# Side-chain changes in a minibinder for a CRAL-TRIO domain protein

Our target is a CRAL-TRIO domain-containing protein from an unclassified Prasinovirus.

Target sequence: MAELLRFYPQGKYLYIEFMGDKYIAIQPQTKVESEELLNKIKPIVAQLDAFVESRNLKEIIEVNLKGVPISKLNSKMACEMLDLCMNIRPEKNLLEKIVITNANPIFNMIYKSVQTCVDPKIRKLLSIESNSKFE

Starting binder: MSPEKQRQLDRLFAKMKRERPRPPGSPNEAKFAALELFEKNRDEIPKGVSPAEIRRRFRRYAAEYAEEREAQ

A model of the two together, with the target as the first chain:
């Protein structure tokens, strides 16, 4: 739970890293479990939002897919993760962009399906980085 | 990175260690205190150090501070 979100300041941005492998490990299966996860995350995000607002910064969300196996990553799962990122963020125009990092090369096929399930405003902010990793 | 940049970065995080609340609150409170201290001292961030190195040092600092509570 505590490792689901990491954050660090850099320049004019606060980077909020959403850990895909930790989400998969705790993936909620019921509405009650989903609400419990949201209730644990919301206070953290509220503090992050207050921090950036008071300093006239913007937020960048990094959805980190390192360690998420291809067999676990499908469009439904990706949409659930993005919905979680959006449901914990109040509409305050603090978000600069959402970047999917360490994506598997096959993720581009899933990405097109994911774009049909996300809000158009979020779709504009969403991008994928090259995911070549060196040891 | 040059030895001078390493020393500058070490001094920054040493200053943050001196200024941080003792003992830390909850792990989450410690992480936020680290964030506040880092931004308070932003003018002391050495130029020419890679963003990745700064991220790694900050993450290490915040994790170590959050874990000090468990030593109690």
């Amino acid at each position: 739970m505590a490792e689901l979100l990491r954050f660090y300041p850099q320049g004019k941005y606060l980077y909020i890293e959403f850990m895909g492998d930790k989400y998969i490990a705790i993936q909620p299966q019921t509405k009650v479990e989903s609400e419990e996860l949201l209730n644990k995350i919301k206070p953290i995000v509220a503090q992050l939002d207050a921090f950036v607002e008071s300093r006239n910064l913007k937020e960048i969300i990094e959805v980190n897919l390192k360690g998420v196996p291809i067999s676990k990553l499908n469009s439904k799962m990706a949409c659930e993760m993005l919905d979680l990122c959006m449901n914990i963020r109040p509409e305050k125009n603090l978000l600069e962009k959402i970047v999917i990092t360490n994506a598997n090369p096959i993720f581009n096929m899933i990405y097109k399906s994911v774009q049909t399930c996300v809000d158009p405003k979020i779709r504009k902010l969403l991008s994928i980085e090259s995911n070549s990793k060196f040891e | 990175m040059s030895p001078e940049k390493q020393r500058q970065l070490d001094r920054l995080f040493a200053k943050m260690k001196r200024e941080r609340p003792r003992p830390p609150g909850s792990p989450n409170e410690a992480k936020f205190a680290a964030l506040e201290l880092f931004e308070k001292n932003r003018d002391e961030i050495p130029k020419g150090v890679s963003p990745a190195e700064i991220r790694r040092r900050f993450r290490r600092y915040a994790a170590e501070y959050a874990e000090e509570r468990e030593a109690q």

Every structure and outcome here is a prediction from computer-modelled interfaces, not a measurement.

## Trial 1: P51R

We begin with P51R, and the predicted effect is strongly positive. The proline, in the binder's third helix, touches only target Q10. Arginine keeps that contact, hydrogen-bonds to target Y8, lies against Y8, Y15 and F134, and forms salt bridges with E62 and E129. A long, positively charged side chain seems well suited to aromatic rings with acids nearby. Elsewhere, binder F58 gains contact with target F7 while binder K31 loses it. This design becomes the running best.

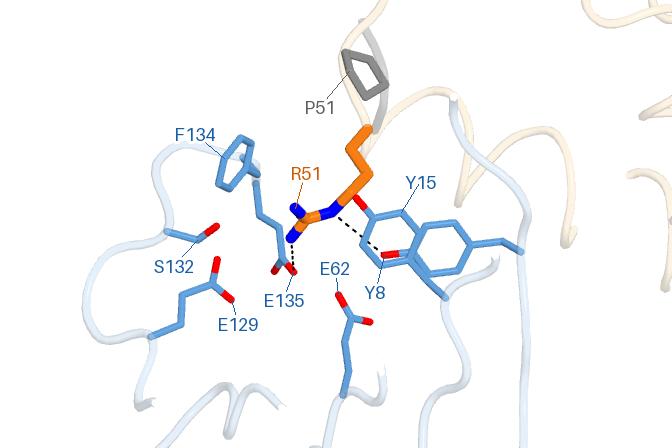
P51R, with the old side chain gray, the new one orange, and target residues including Y8, Y15, E62 and E129 blue. Throughout, dashed lines are the polar contacts of just the one model drawn; the text follows the consensus of the predictions, so the two can differ.

## Trial 2: F58Y

F58Y has a large negative predicted effect. In the third helix, binder F58 rests against target F7, Y8 and P9, whereas tyrosine loses F7. Target Y8 also loses its hydrogen bond from binder R51 and its contact with binder R59. Perhaps the added hydroxyl fits poorly and unsettles its neighbours. We keep phenylalanine.

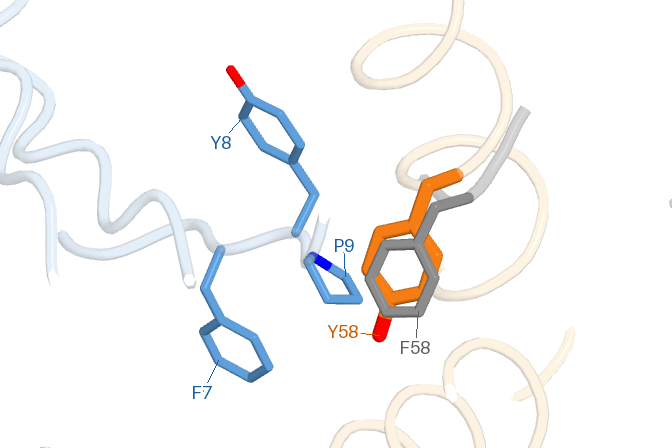
F58Y beside target F7, Y8 and P9.

## Trial 3: R42E

For R42E, the predicted effect is strongly negative. Binder R42, in the second helix, hydrogen-bonds to the backbone of target G11. Glutamate reverses the charge and cannot donate such a bond, which may matter, but the variant has no reliable modelled placement to inspect. Arginine stays.

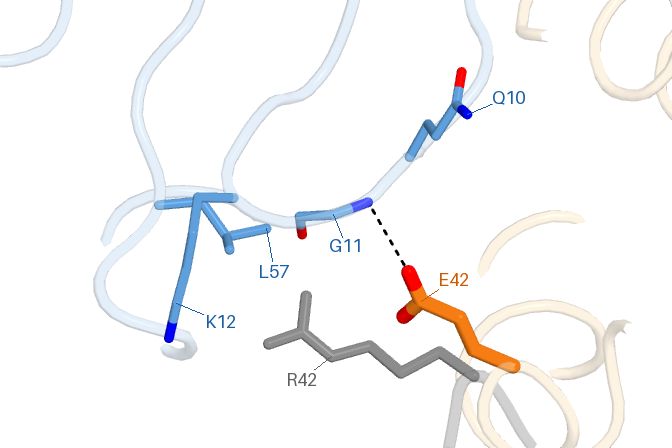
R42E near target Q10, G11 and K12.

## Trial 4: L35F+E39Q

Together, L35F+E39Q give a large negative predicted effect. Both sit in the second helix, where binder L35 nestles among target F7, P9, L14 and F51, and binder E39 touches F51. Phenylalanine might crowd that hydrophobic patch, and glutamine removes a charge. The model cannot place this binder with confidence, and we cannot separate the changes. Neither is kept.

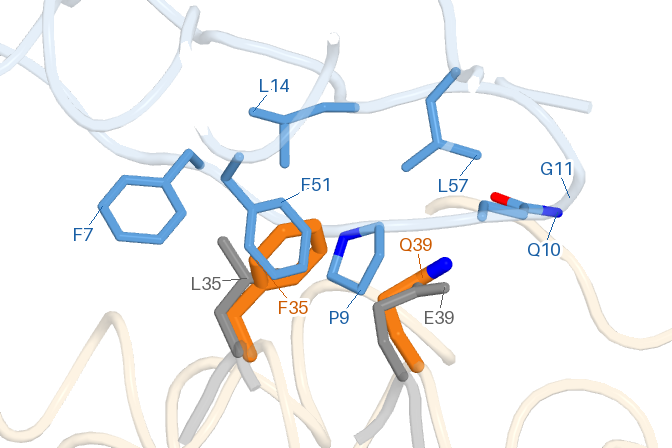
L35F+E39Q with target F7, P9, L14 and F51.

## Trial 5: R55W

With R55W, the predicted effect is strongly negative. Binder R55, in the third helix, leans on target Y8. Tryptophan trades a flexible, charged chain for a rigid, bulky ring system that may not fit there, although the resulting complex is too uncertain to tell us. We retain arginine.

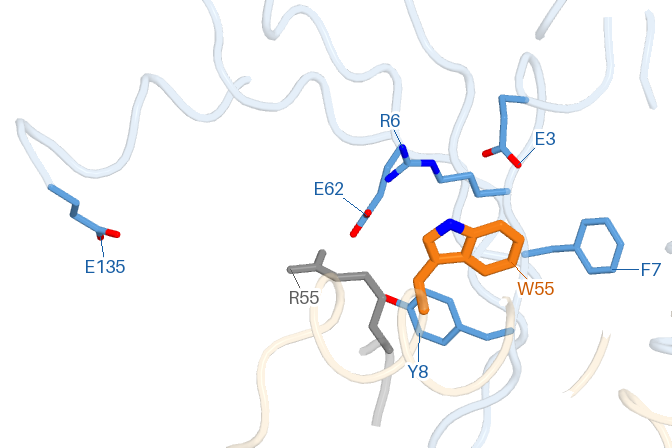
R55W near target R6, Y8 and E62.

## Trial 6: F32L+F38K

Next comes F32L+F38K, whose predicted effect is large and negative. On the second helix, binder F32 covers target F7, I44, Q47 and L48, while binder F38 meets P9. Leucine offers less surface, and lysine brings charge to a nonpolar contact. Either could be costly, and no dependable binding arrangement emerges. Both phenylalanines stay.

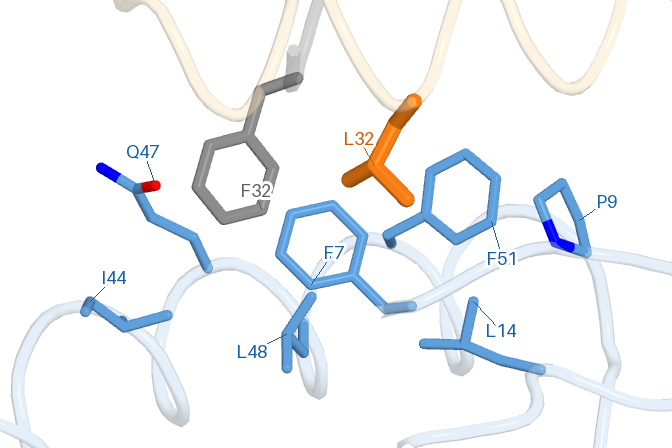
F32L among target F7, I44, Q47 and L48.

## Trial 7: F32N+R51M+R59P

The predicted effect of F32N+R51M+R59P is strongly negative. Asparagine puts a small polar group at the binder's largely hydrophobic position 32, and methionine cannot make binder R51's salt bridges. Proline may distort the third helix while removing binder R59's salt bridge to target E17. With the binder's placement unresolved, these remain suspicions, and we drop all three.

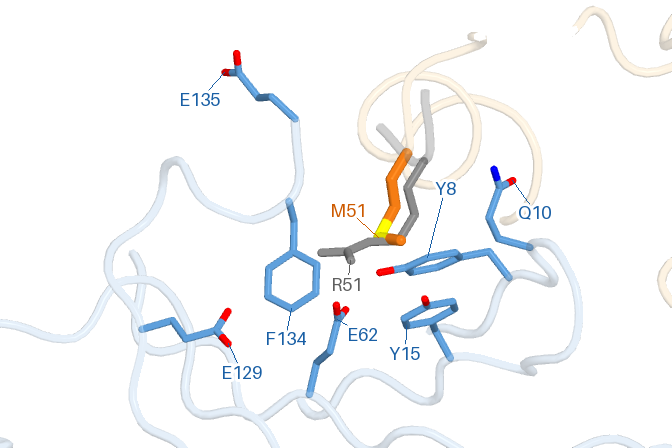
R51M with target Y8, Y15, E62 and E129.

## Trial 8: L35M+R42I+R51K

L35M+R42I+R51K comes with a large negative predicted effect. Methionine keeps binder position 35 hydrophobic, but isoleucine lacks R42's hydrogen-bond donor for target G11. Lysine preserves binder R51's charge, though not its flat, multi-donor tip. We get no trustworthy complex and cannot single out a cause, so the running best stands.

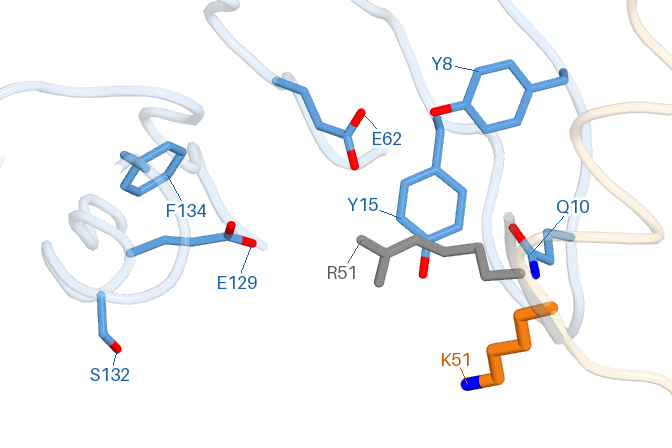
R51K near target Y8, E62 and E129.

## Trial 9: R55F+F58A

For the pair R55F+F58A, the predicted effect is strongly negative. Phenylalanine replaces the binder arginine beside target Y8, and alanine removes the ring that covers target F7, Y8 and P9. A ring one helical turn away may be no substitute, but the model settles on no convincing arrangement. Both changes are discarded.

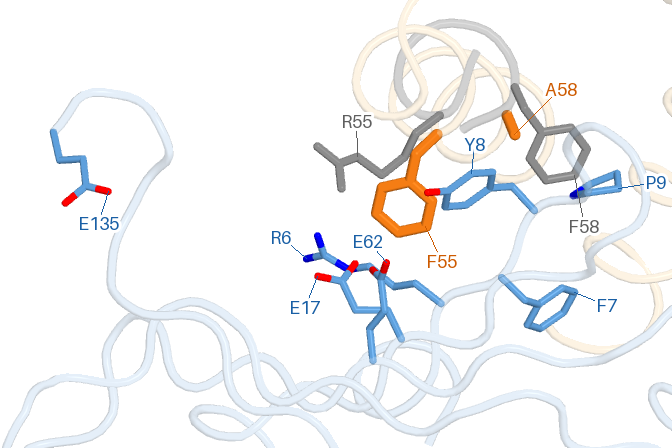
R55F+F58A beside target F7, Y8 and P9.

## Trial 10: F32Y+R51S+R59E

F32Y+R51S+R59E has a large negative predicted effect. Tyrosine adds a hydroxyl near target I44 and L48, and serine is too short to replace binder R51. Glutamate at binder position 59 could relieve the like-charge encounter with target R6, but would face the acidic E17. The placement is uncertain, leaving the individual contributions unknown. We keep none.

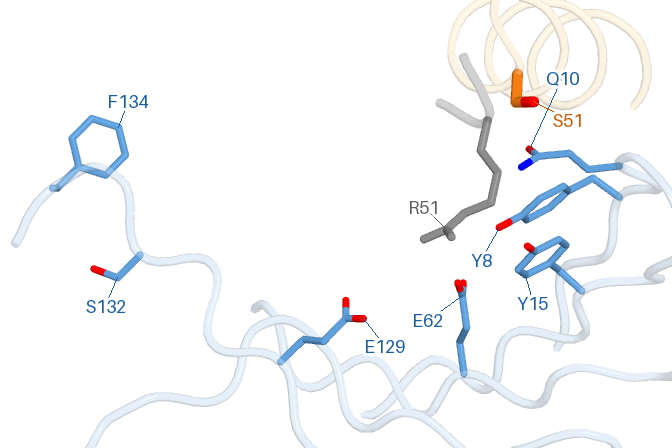
R51S with target Y8, Y15, E62 and E129.

## Trial 11: R55I+F58I+R59E

Under R55I+F58I+R59E, the predicted effect is strongly negative. Binder R55, F58 and R59 all touch target Y8 from the third helix. The isoleucines have less reach, and glutamate cannot pair with target E17, so this face may no longer match the target's strand. There is no credible modelled complex to check, and the running best is unchanged.

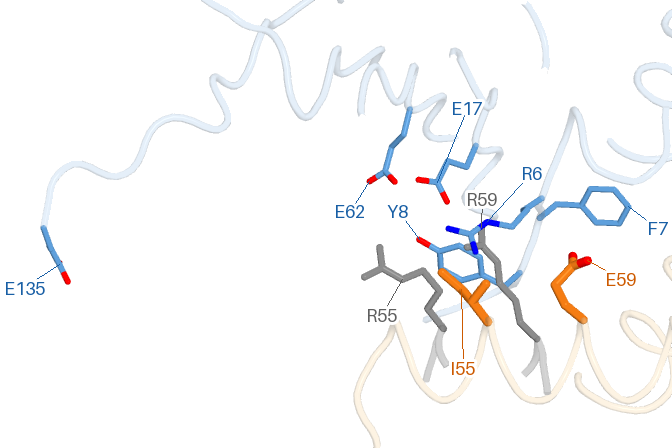
R55I+R59E near target R6, Y8 and E17.

## Trial 12: K31M

K31M gives a negative predicted effect. Binder K31, in the second helix, only grazes target A2 and F7. Methionine makes fuller contact with F7, while binder R59 loses contact with target Y8. These contacts do not clearly explain the result, but extra hydrophobic contact here is apparently not enough. We pass over methionine.

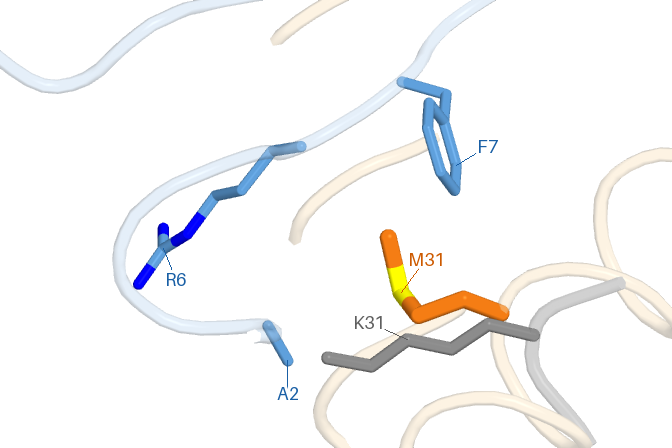
K31M beside target A2, R6 and F7.

## Trial 13: K31Q

K31Q gives a positive predicted effect. Where lysine makes glancing contact, glutamine sits against target F7 and hydrogen-bonds to the backbone of target L5 and F7. Binder R59 loses Y8 just as it does with methionine, so the backbone bonds are the likely difference. An amide can both donate and accept, which suits exposed backbone groups along a strand. K31Q joins the running best.

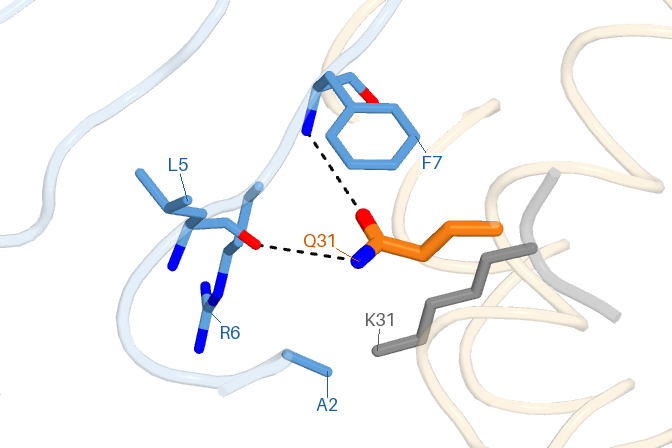
K31Q with target A2, L5, R6 and F7.

## Trial 14: L35M

On its own, L35M has an essentially neutral predicted effect. Methionine keeps leucine's contacts with target F7, P9, L14 and F51 and adds L48. Binder R55 gains a salt bridge to target E62, but binder R51 loses target Q10 and its bridge to E129, and binder F58 loses P9. Gains and losses may cancel, which also suggests that methionine is not the main problem in trial 8. Leucine stays.

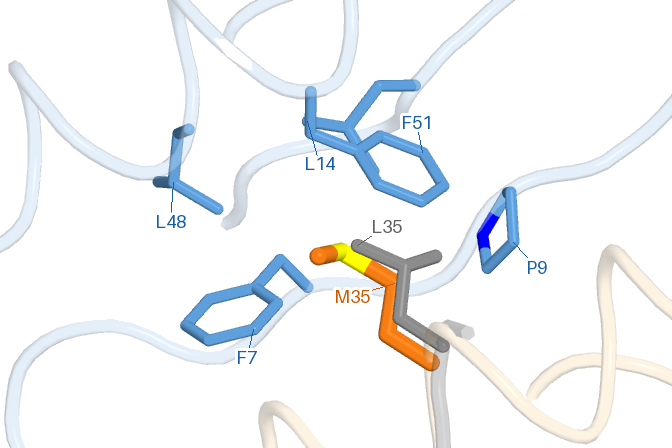
L35M among target F7, P9, L14, L48 and F51.

## Trial 15: R51W

When we try R51W, the predicted effect is negative. Tryptophan touches target P9 and Q10, giving up arginine's contacts with Y8 and Y15 and its salt bridges to E62 and E129. Binder R55 picks up E62, while binder L35 loses target F7. Bulk alone seems unable to replace arginine's reach and charge, so we keep R51.

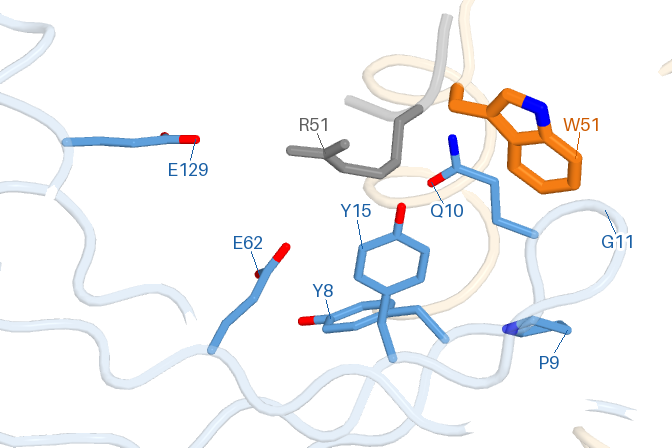
R51W near target Y8, P9, Q10, E62 and E129.

## Trial 16: F38Y+E39D

The predicted effect of F38Y+E39D is positive. Tyrosine at binder position 38 preserves the contact with target P9. The shorter aspartate still touches target F51, and now also meets target R55 and forms a salt bridge with it. Separately, the binder's own R55 gains contact with target E17. The new charge pair is a plausible reason, but neither change is tested alone. Both enter the running best.

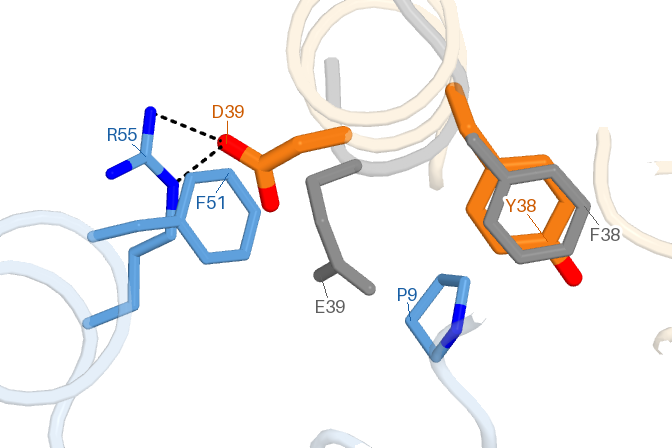
F38Y+E39D with target P9, F51 and R55.

## Trial 17: N28D+Q31F

For N28D+Q31F, we see a strongly negative predicted effect. Binder N28, in the second helix, touches target A2 and I44. Aspartate instead meets M1 and hydrogen-bonds to the backbone of A2. Phenylalanine at binder position 31 keeps contact with F7 but forfeits glutamine's backbone bonds, and binder R55 slips off target E17. Losing those bonds would fit trials 12 and 13, though aspartate may share the blame. We keep neither.

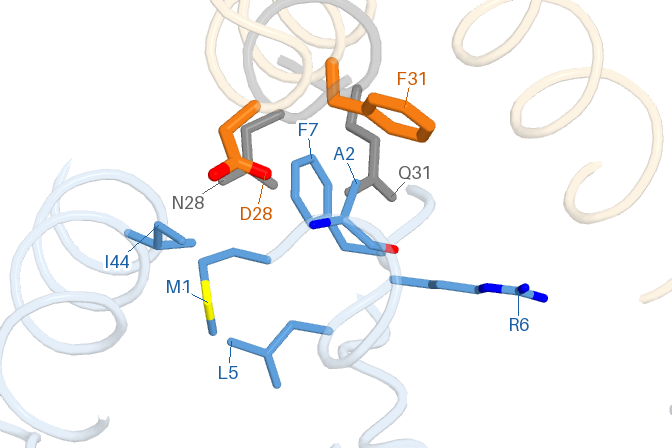
N28D+Q31F beside target M1, A2, L5, F7 and I44.

## Trial 18: N28L+I54M+A62V

N28L+I54M+A62V has a positive predicted effect. Leucine at binder position 28 keeps target I44 and exchanges A2 for F7, a sensible hydrophobic match. In the third helix, binder I54 only skims target Y8, P9 and Q10, whereas methionine settles against Q10. Neither alanine nor valine at binder position 62 contacts the target consistently. Binder Q31 also gains a hydrogen bond to the backbone of target A2. We cannot divide the credit, and all three are carried forward.

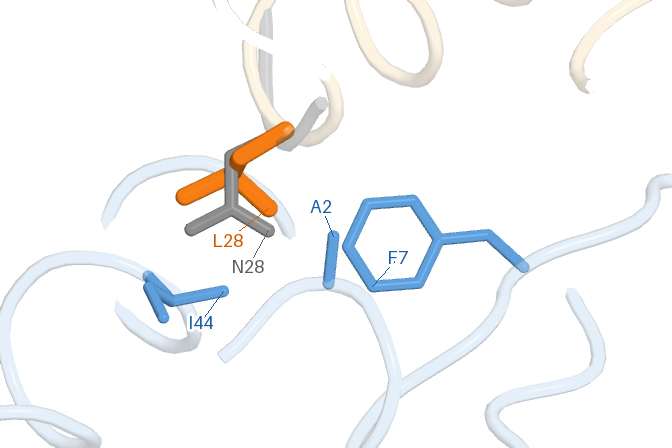
N28L with target A2, F7 and I44.

## What this target wants from a binder

Our best design carries N28L+K31Q+F38Y+E39D+P51R+I54M+A62V. Its modelled interface is confident, and its predicted binding is far better than that of the starting binder.

Final binder: MSPEKQRQLDRLFAKMKRERPRPPGSPLEAQFAALELYDKNRDEIPKGVSRAEMRRRFRRYVAEYAEEREAQ

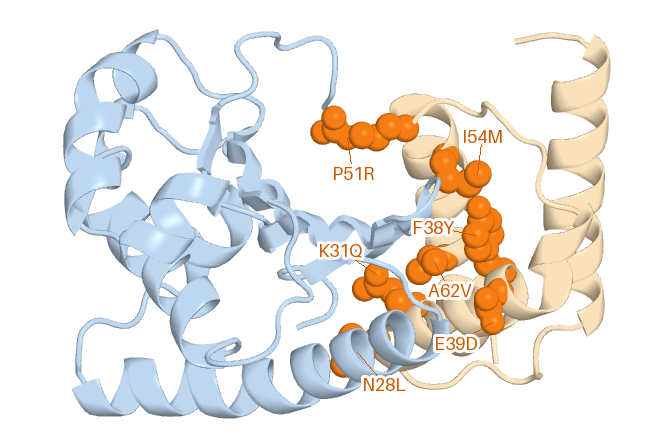
The whole final complex, with the target pale blue, the binder pale orange, and side chains that differ from the start as orange spheres.

The predictions favor two helices meeting the target's strand around F7, Y8 and P9. On the binder's second helix, they favor hydrophobic L28, F32 and L35 against target F7 and the neighbouring helix, with leucine or methionine at 35 and an aromatic ring at 38 against P9. Polar groups have specific partners: binder Q31 bonds to the target's backbone, and binder E36 and D39 pair with target R55. The support for L28, Y38 and D39 comes only from combined changes.

On the third helix, the predictions favor phenylalanine at 58 and, most clearly, arginine at 51, reaching past target Y8 to E62 and E129. The binder's R55 and R59 pair with target E17, while its M54 meets Q10.

They disfavor tyrosine at binder position 58, glutamate at 42, tryptophan at 51 or 55, and trading the amide at 31 for a purely hydrophobic side chain. Where this target offers a charge or an exposed backbone group, the predictions favor a side chain that can pair with it.